Q: The target is single-stranded DNA-binding protein from Clostridium: MNKVYLIGRVTRDLELQHYGTSKRSYIQFTLAVNEYNSATKQDSTNFINVVAFDRKAEILSQYITKGHKLSIQGKIRTGSYFDKNNEKKYTVDIILDDFNFIDNKPNVI

The starting binder is a nanobody, numbered sequentially along its chain: QVQLQESGGGLVQAGGSLRLSCAASGSISYRFLLTWYRQAPGKQREWVATMINGYITDYASSVEGRFTLSRDNAKNTVYLQMNSLKPEDTAVYYCNLEINGADYWGQGTQVTVSS

Folding the sequences together gives this model.
């Protein structure tokens, strides 16, 4: 099983992107997930990278702006690369399966 | 500046397999798109497959289940494994790298599938 559930805020305005000859839609963004750390008695923020495709990417780019609160579910994908100093860096992305708007841009309709 | 070199093309019988390589000179950042396109004589360039951030993959329906993208993280090389090849797969295969808003193209490698 590979499943992740997160609630957080979008950290910047979203930009819809495309690839391939059929111009499939995708979007990449960072979700700020706040937690209280009881051991240090301080709040902390985890910055989690998210990738979404197709209709979900289109909806996110149209309706979501910086600071918007989302509930997301998806799958973890990991990778690595070598940077300019030939040092191996590890990467994590969440592949979005579904999302819900939580609040903060109320729709009166 | 990034330069791309495709390799692994050749002549193969229908039903056979080939493995194409796209090797990048220089450092590649985490966020990139590497795309394989193909172009048969007299036809428009066709999208084949895309790798996002080195491990998220997507395929054209005509090749899904037969072609597989993979990456050698140590060598800045992306592979296209082509199985169950058909004469319709005959084309020049190009790799394209999009990184930091810039596009880089290889020179292409010929794949010929005989019936």
């Amino acid at each position: 099983m590979n499943k992740v559930y997160l609630i957080g805020r979008v950290t910047r305005d979203l930009e819809l992107q495309h690839y391939g000859t059929s111009k499939r839609s995708y979007i990449q963004f960072t979700l700020a997930v706040n937690e209280y750390n009881s051991a240090t008695k301080q709040d902390s923020t985890n910055f989690i990278n998210v990738v979404a495709f197709d209709r979900k990417a289109e909806i996110l780019s149209q309706y979501i702006t910086k600071g918007h609160k989302l509930s997301i579910q998806g799958k973890i994908r990991t990778g690595s690369y070598f940077d300019k100093n030939n040092e191996k860096k590890y990467t994590v992305d969440i592949i979005l399966d579904d999302f819900n708007f939580i609040d903060n841009k109320p729709n009166v309709i | 500046q990034v330069q791309l070199q495709e390799s692994g093309g050749g002549l193969v019988q229908a039903g056979g397999s080939l493995r194409l390589s796209c090797a990048a000179s220089g450092s590649i950042s985490y966020r990139f798109l590497l795309t394989w396109y193909r172009q048969a004589p007299g036809k428009q360039r066709e999208w084949v497959a895309t790798m996002i951030n080195g491990y998220i993959t997507d395929y054209a329906s005509s090749v899904e289940g037969r072609f597989t993208l993979s990456r050698d993280n140590a060598k800045n090389t992306v592979y296209l494994q082509m199985n169950s090849l058909k004469p319709e797969d005959t084309a020049v295969y190009y790799c394209n790298l999009e990184i930091n808003g810039a596009d880089y193209w290889g020179q292409g490698t010929q794949v010929t599938v005989s019936s």

A: All structures, and all judgments of whether binding rises, falls or holds, are computed rather than measured.

Q: The first trial changes binder Ile56 to Tyr in CDR2, where isoleucine rests against target Val51, Phe53 and Ile95. Does that leave binding better or worse?

A: Neither; predicted binding is about equal, so the starting design remains the incumbent, the best so far. Tyrosine keeps target Phe53 and hydrogen-bonds to Tyr19 but loses Val51 and Ile95, apparently an even trade.

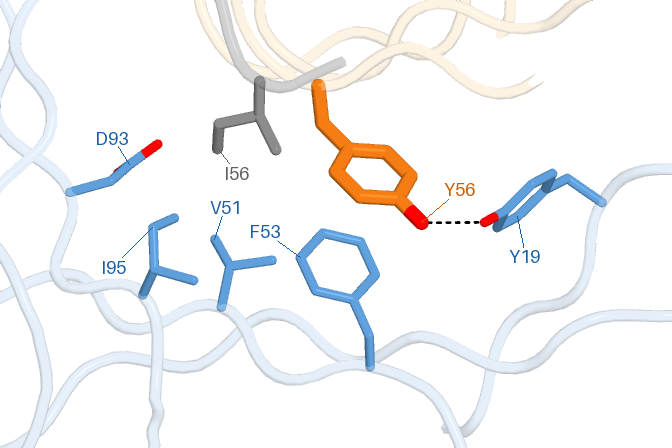
Ile56 to Tyr, with the old side chain gray, the new one orange, and target Tyr19, Val51, Phe53 and Ile95 blue. The close-ups each come from a single predicted structure, whose polar contacts are dashed; only those that persist from model to model count as bonds in the text.

Q: Binder Arg31 in CDR1 hydrogen-bonds to target Gln28 and Asn49. Is binding better after Arg31 to Lys?

A: No, it is predicted to be worse, with no reliable pose. Lysine keeps the charge, so arginine's reach and branched hydrogen-bonding tip probably matter.

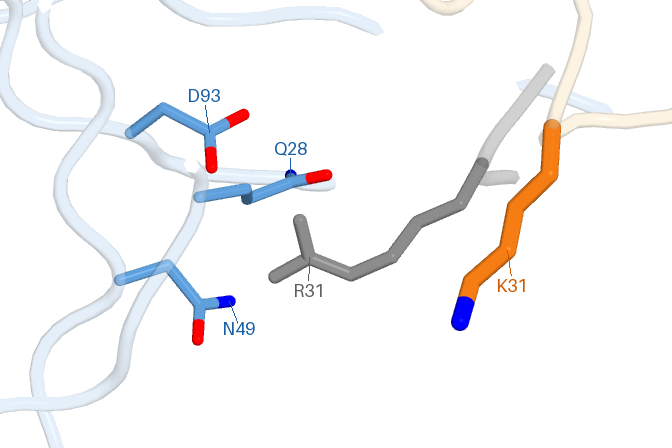
Arg31 to Lys, with target Gln28, Asn49 and Asp93.

Q: What's the likely effect of Arg31 to Asn with Ile56 to Phe, altering both those polar and hydrophobic contacts?

A: Likely a loss in binding. The pose is uncertain; asparagine may be too short to replace arginine, but neither mutation is isolated.

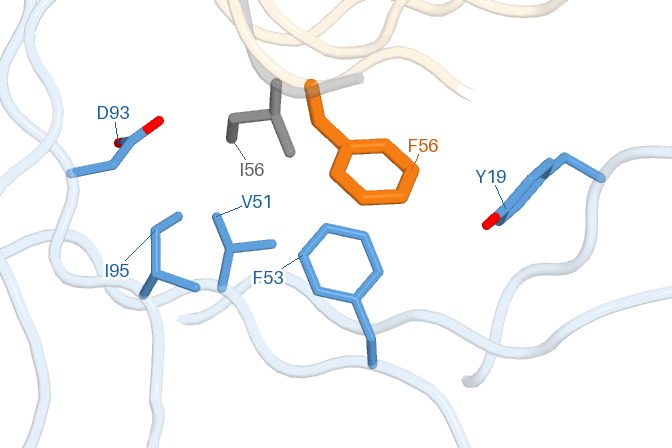
Ile56 to Phe, with target Val51, Phe53 and Ile95.

Q: Binder Ser27 in CDR1 grazes target Lys84, while binder Asp58 in CDR2 hydrogen-bonds to target Tyr19 and salt-bridges Arg24. Is the combined effect of Ser27 to Arg, Ile56 to Ser and Asp58 to Asn positive, negative or null?

A: Negative, by prediction, with no dependable contacts to inspect. Losing either the aspartate's charge or the isoleucine's hydrophobic bulk could contribute.

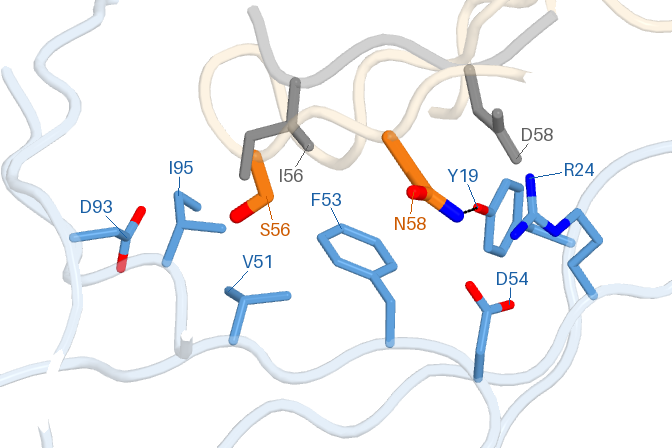
Asp58 to Asn and Ile56 to Ser, with target Tyr19, Arg24 and Phe53.

Q: Binder Tyr55 in CDR2 lies along target Arg77, Thr78 and Gly79 and hydrogen-bonds to Asp93. Tell me whether Tyr55 to Leu with Asp58 to Glu leaves binding better or worse.

A: Worse, as modelled, and the placement is unclear. Leucine lacks the hydrogen-bonding hydroxyl, and glutamate may position its charge less well for target Arg24.

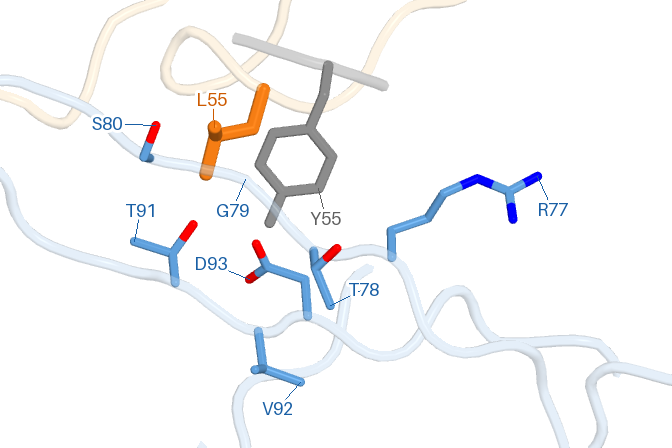
Tyr55 to Leu, with target Arg77, Thr78, Gly79 and Asp93.

Q: Back at the contact with target Gln28 and Asn49, is binding better after Arg31 to Ile?

A: No, computed binding is worse. No trustworthy pose emerges, but a hydrocarbon side chain cannot hydrogen-bond to those amides, a plausible cause.

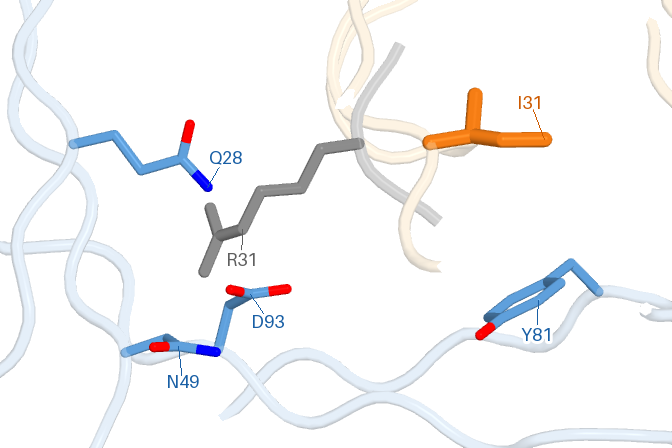
Arg31 to Ile, with target Gln28, Asn49 and Asp93.

Q: Binder Tyr30 in CDR1 touches target Tyr81 and Thr91 and hydrogen-bonds to Asp93. What's the likely effect of Tyr30 to Asp?

A: Likely a loss in binding. The geometry is unresolved, but the new negative charge may repel target Asp93.

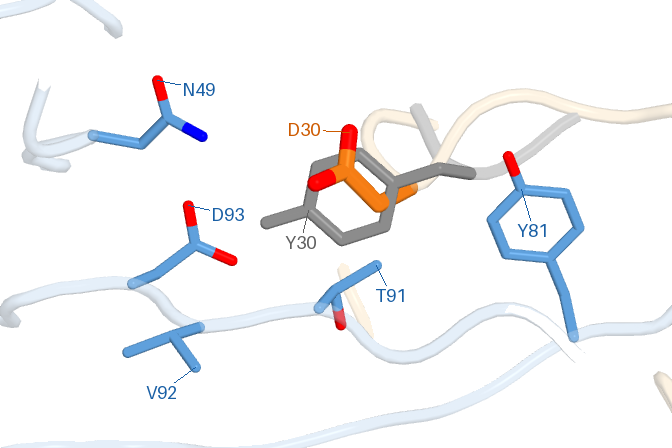
Tyr30 to Asp, with target Tyr81, Thr91 and Asp93.

Q: Is the effect of Arg31 to Leu, again facing target Gln28 and Asn49, positive, negative or null?

A: Negative in the prediction, without a settled pose. Together with the other replacements, this suggests the polar patch favors arginine specifically.

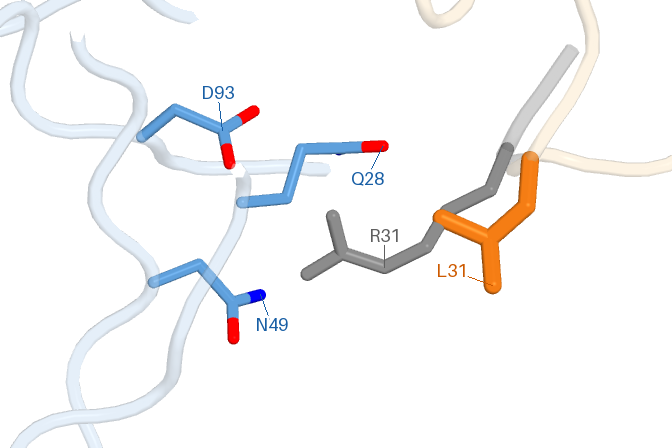
Arg31 to Leu, with target Gln28, Asn49 and Asp93.

Q: Take Tyr30 to Ala, Ile56 to Tyr and Asp103 to Ser. The first two revisit the contacts around target Tyr81 and Phe53; binder Asp103 in CDR3 has no steady partner. Is binding better or worse than the incumbent's?

A: Better, as predicted, and all three carry forward. Binder Ala30 still touches target Tyr81 and Thr91, binder Tyr56 hydrogen-bonds to target Tyr19 and Asp54, and binder Ser103 makes no lasting contact.

Binder Arg31 also gains a salt bridge to target Asp93, perhaps because removing the neighboring tyrosine frees that carboxylate. Ile56 to Tyr alone is about neutral, so the credit stays with the combination.

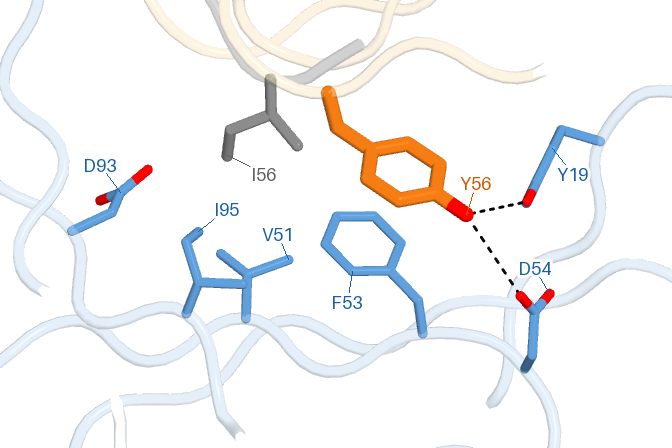
Ile56 to Tyr, with target Tyr19, Phe53 and Asp54.

Q: Binder Gly54 in CDR2 has no stable target contact. Is binding better after Gly54 to His?

A: No, it is predicted to be worse. With no reliable pose, contacts cannot explain why.

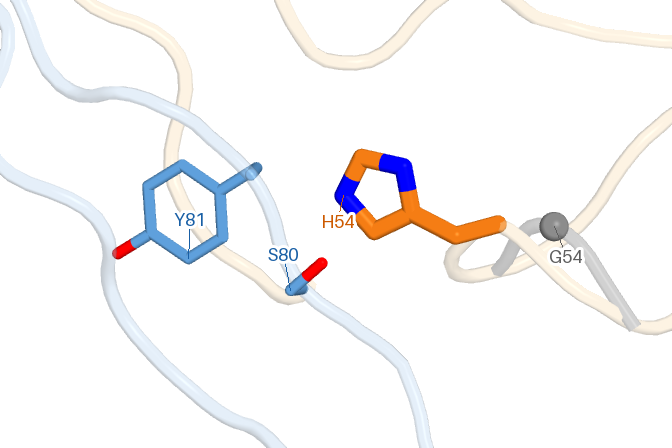
Gly54 to His, with target Ser80 and Tyr81.

Q: What's the likely effect of Phe32 to Ile in CDR1 with Ile99 to Gln in CDR3? Neither old residue consistently touches the target.

A: Likely a gain in binding, and both join the incumbent. Neither new residue makes steady contact either. Binder Asn76 picks up target Phe82, while binder Ala30 and Tyr56 lose their packing against target Thr91 and Tyr19, respectively. The benefit may be indirect, through loop shape.

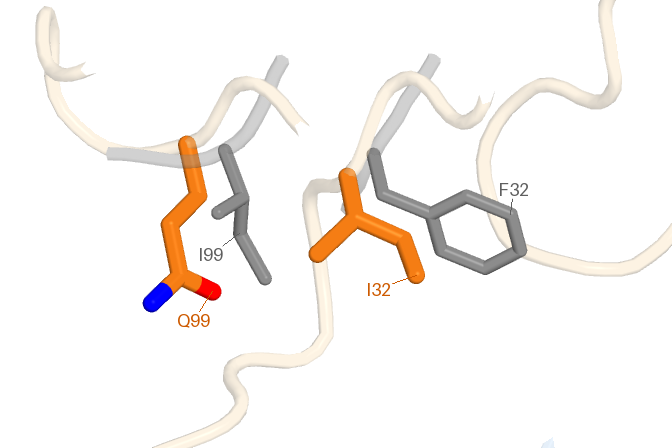
Phe32 to Ile and Ile99 to Gln, with no target residue close enough to draw.

Q: Binder Leu33 in CDR1 sits against target Tyr19 and Tyr26, and binder Asn53 in CDR2 hydrogen-bonds to target Gln28. Binder Tyr55 now meets target Arg77, Asp93 and Ile95. Is the effect of Leu33 to Tyr, Asn53 to Tyr and Tyr55 to Asn positive, negative or null?

A: Strongly negative, as computed, with no credible pose. Two added rings may crowd the interface while the lost ring leaves a gap, though their shares cannot be separated.

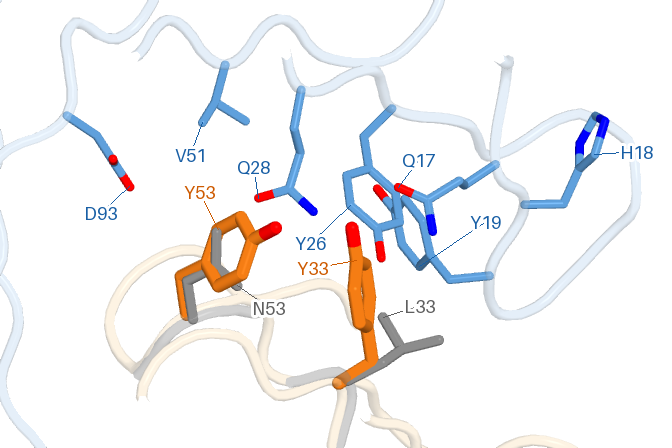
Leu33 to Tyr and Asn53 to Tyr, laid onto the earlier design's pose, with target Tyr19, Tyr26 and Gln28.

Q: Binder Gly54 still lacks a steady partner. Tell me whether Gly54 to His, on the present incumbent, leaves binding better or worse.

A: Better, the prediction says, and it is kept. The histidine settles against target Tyr81, plausibly a favorable contact between rings. Only binder Ile32 and Gln99 distinguish this trial from the earlier one, so they may reshape the loops enough to accommodate it. A mutation's predicted value can depend on its background.

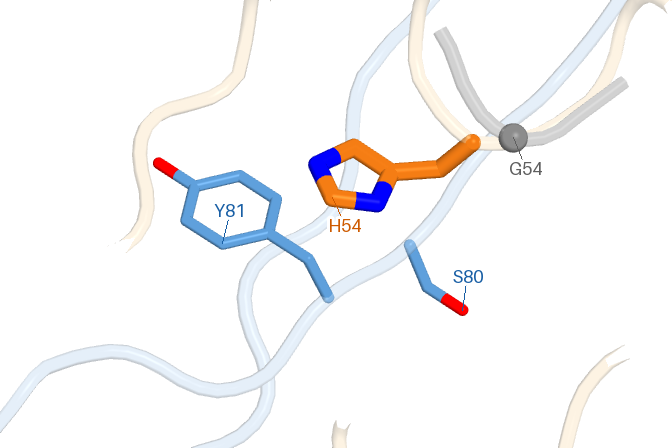
Gly54 to His, with target Ser80 and Tyr81.

Q: Binder Ala30 touches target Tyr81, and binder Asp58 still holds target Tyr19 and Arg24. Is binding better after Ala30 to Val with Asp58 to Leu?

A: No, it is expected to be far worse. The pose is uncertain, but leucine can supply neither the salt bridge nor the hydrogen bond. Valine's branching may also contribute.

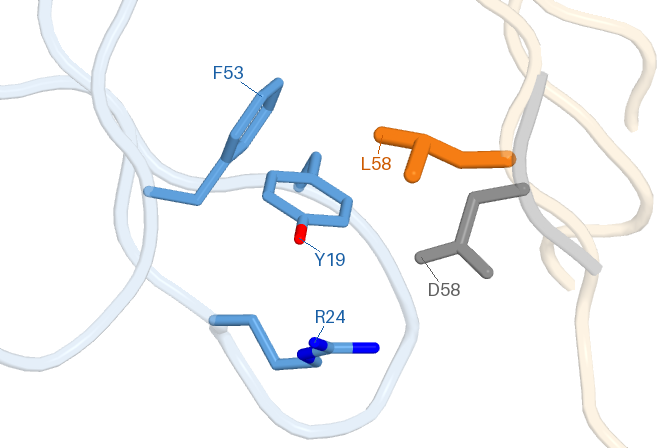
Asp58 to Leu, with target Tyr19, Arg24 and Phe53.

Q: Binder Ile28 in CDR1 brushes target Tyr81 and Phe82, binder Tyr59 in CDR2 grazes target Arg24, and binder Tyr55 retains its hydrogen bond to target Asp93. What's the likely effect of Ile28 to Thr, Tyr55 to Gly and Tyr59 to Phe?

A: Likely a large loss in binding, with no dependable placement. Removing the whole side chain at binder position 55 is the natural suspect, though this trial does not isolate it.

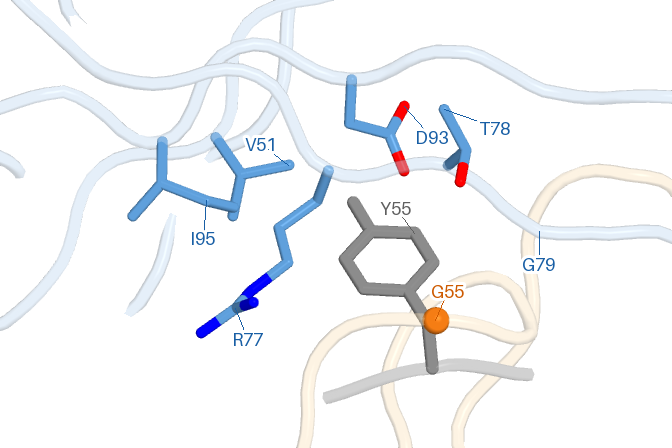
Tyr55 to Gly, with target Arg77, Asp93 and Ile95.

Q: Binder Ser29 in CDR1 only skims target Tyr81. Is the effect of Ser29 to Leu positive, negative or null?

A: About null, as modelled, so the incumbent stays. Leucine also hardly reaches that ring, probably too peripheral to matter. The backbone of binder Tyr59 gains a hydrogen bond to target Arg24 without evident benefit.

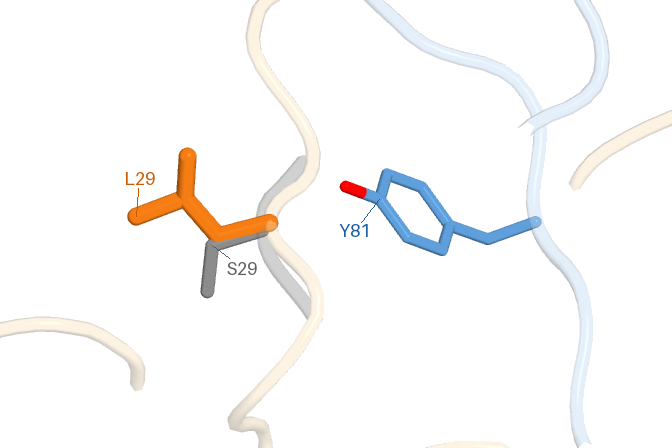
Ser29 to Leu, with target Tyr81.

Q: Which design is best overall?

A: The one carrying Tyr30 to Ala, Phe32 to Ile, Gly54 to His, Ile56 to Tyr, Ile99 to Gln and Asp103 to Ser. It has a confidently modelled interface and is predicted to bind far better than the start: QVQLQESGGGLVQAGGSLRLSCAASGSISARILLTWYRQAPGKQREWVATMINHYYTDYASSVEGRFTLSRDNAKNTVYLQMNSLKPEDTAVYYCNLEQNGASYWGQGTQVTVSS

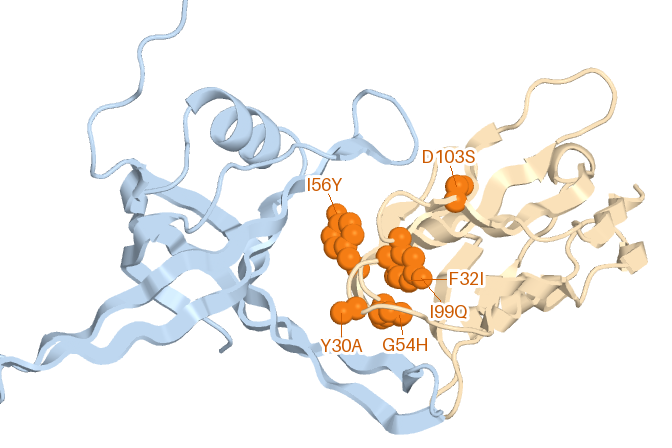
The whole final complex, with the target pale blue, the binder pale orange and side chains that differ from the start as orange spheres.

Q: What does this target want from a binder?

A: The predictions favor CDR1, CDR2 and framework residues lying across its strands. The main polar anchors appear to be binder Arg31 for target Gln28 and Asp93, binder Tyr55 for target Asp93, and binder Asp58 for target Tyr19 and Arg24. Binder Asn53 adds a hydrogen bond to target Gln28.

Binder Leu33, Trp47, Thr50 and Ile52 provide largely hydrophobic packing around target Tyr19, and binder Tyr56 covers target Phe53. The binder's framework Arg71 and Asn76 hydrogen-bond to target Ser80 and the Phe82 backbone, respectively. Beside target Tyr81, the favored binder has a small Ala30 and the ring of His54, the latter helping only once Ile32 and Gln99 are present.

The predictions disfavor replacing binder Arg31, even with lysine, or putting aspartate at position 30. They also argue against replacing binder Tyr55 or Asp58, or enlarging positions 33 and 53, though that evidence comes only from combined mutations.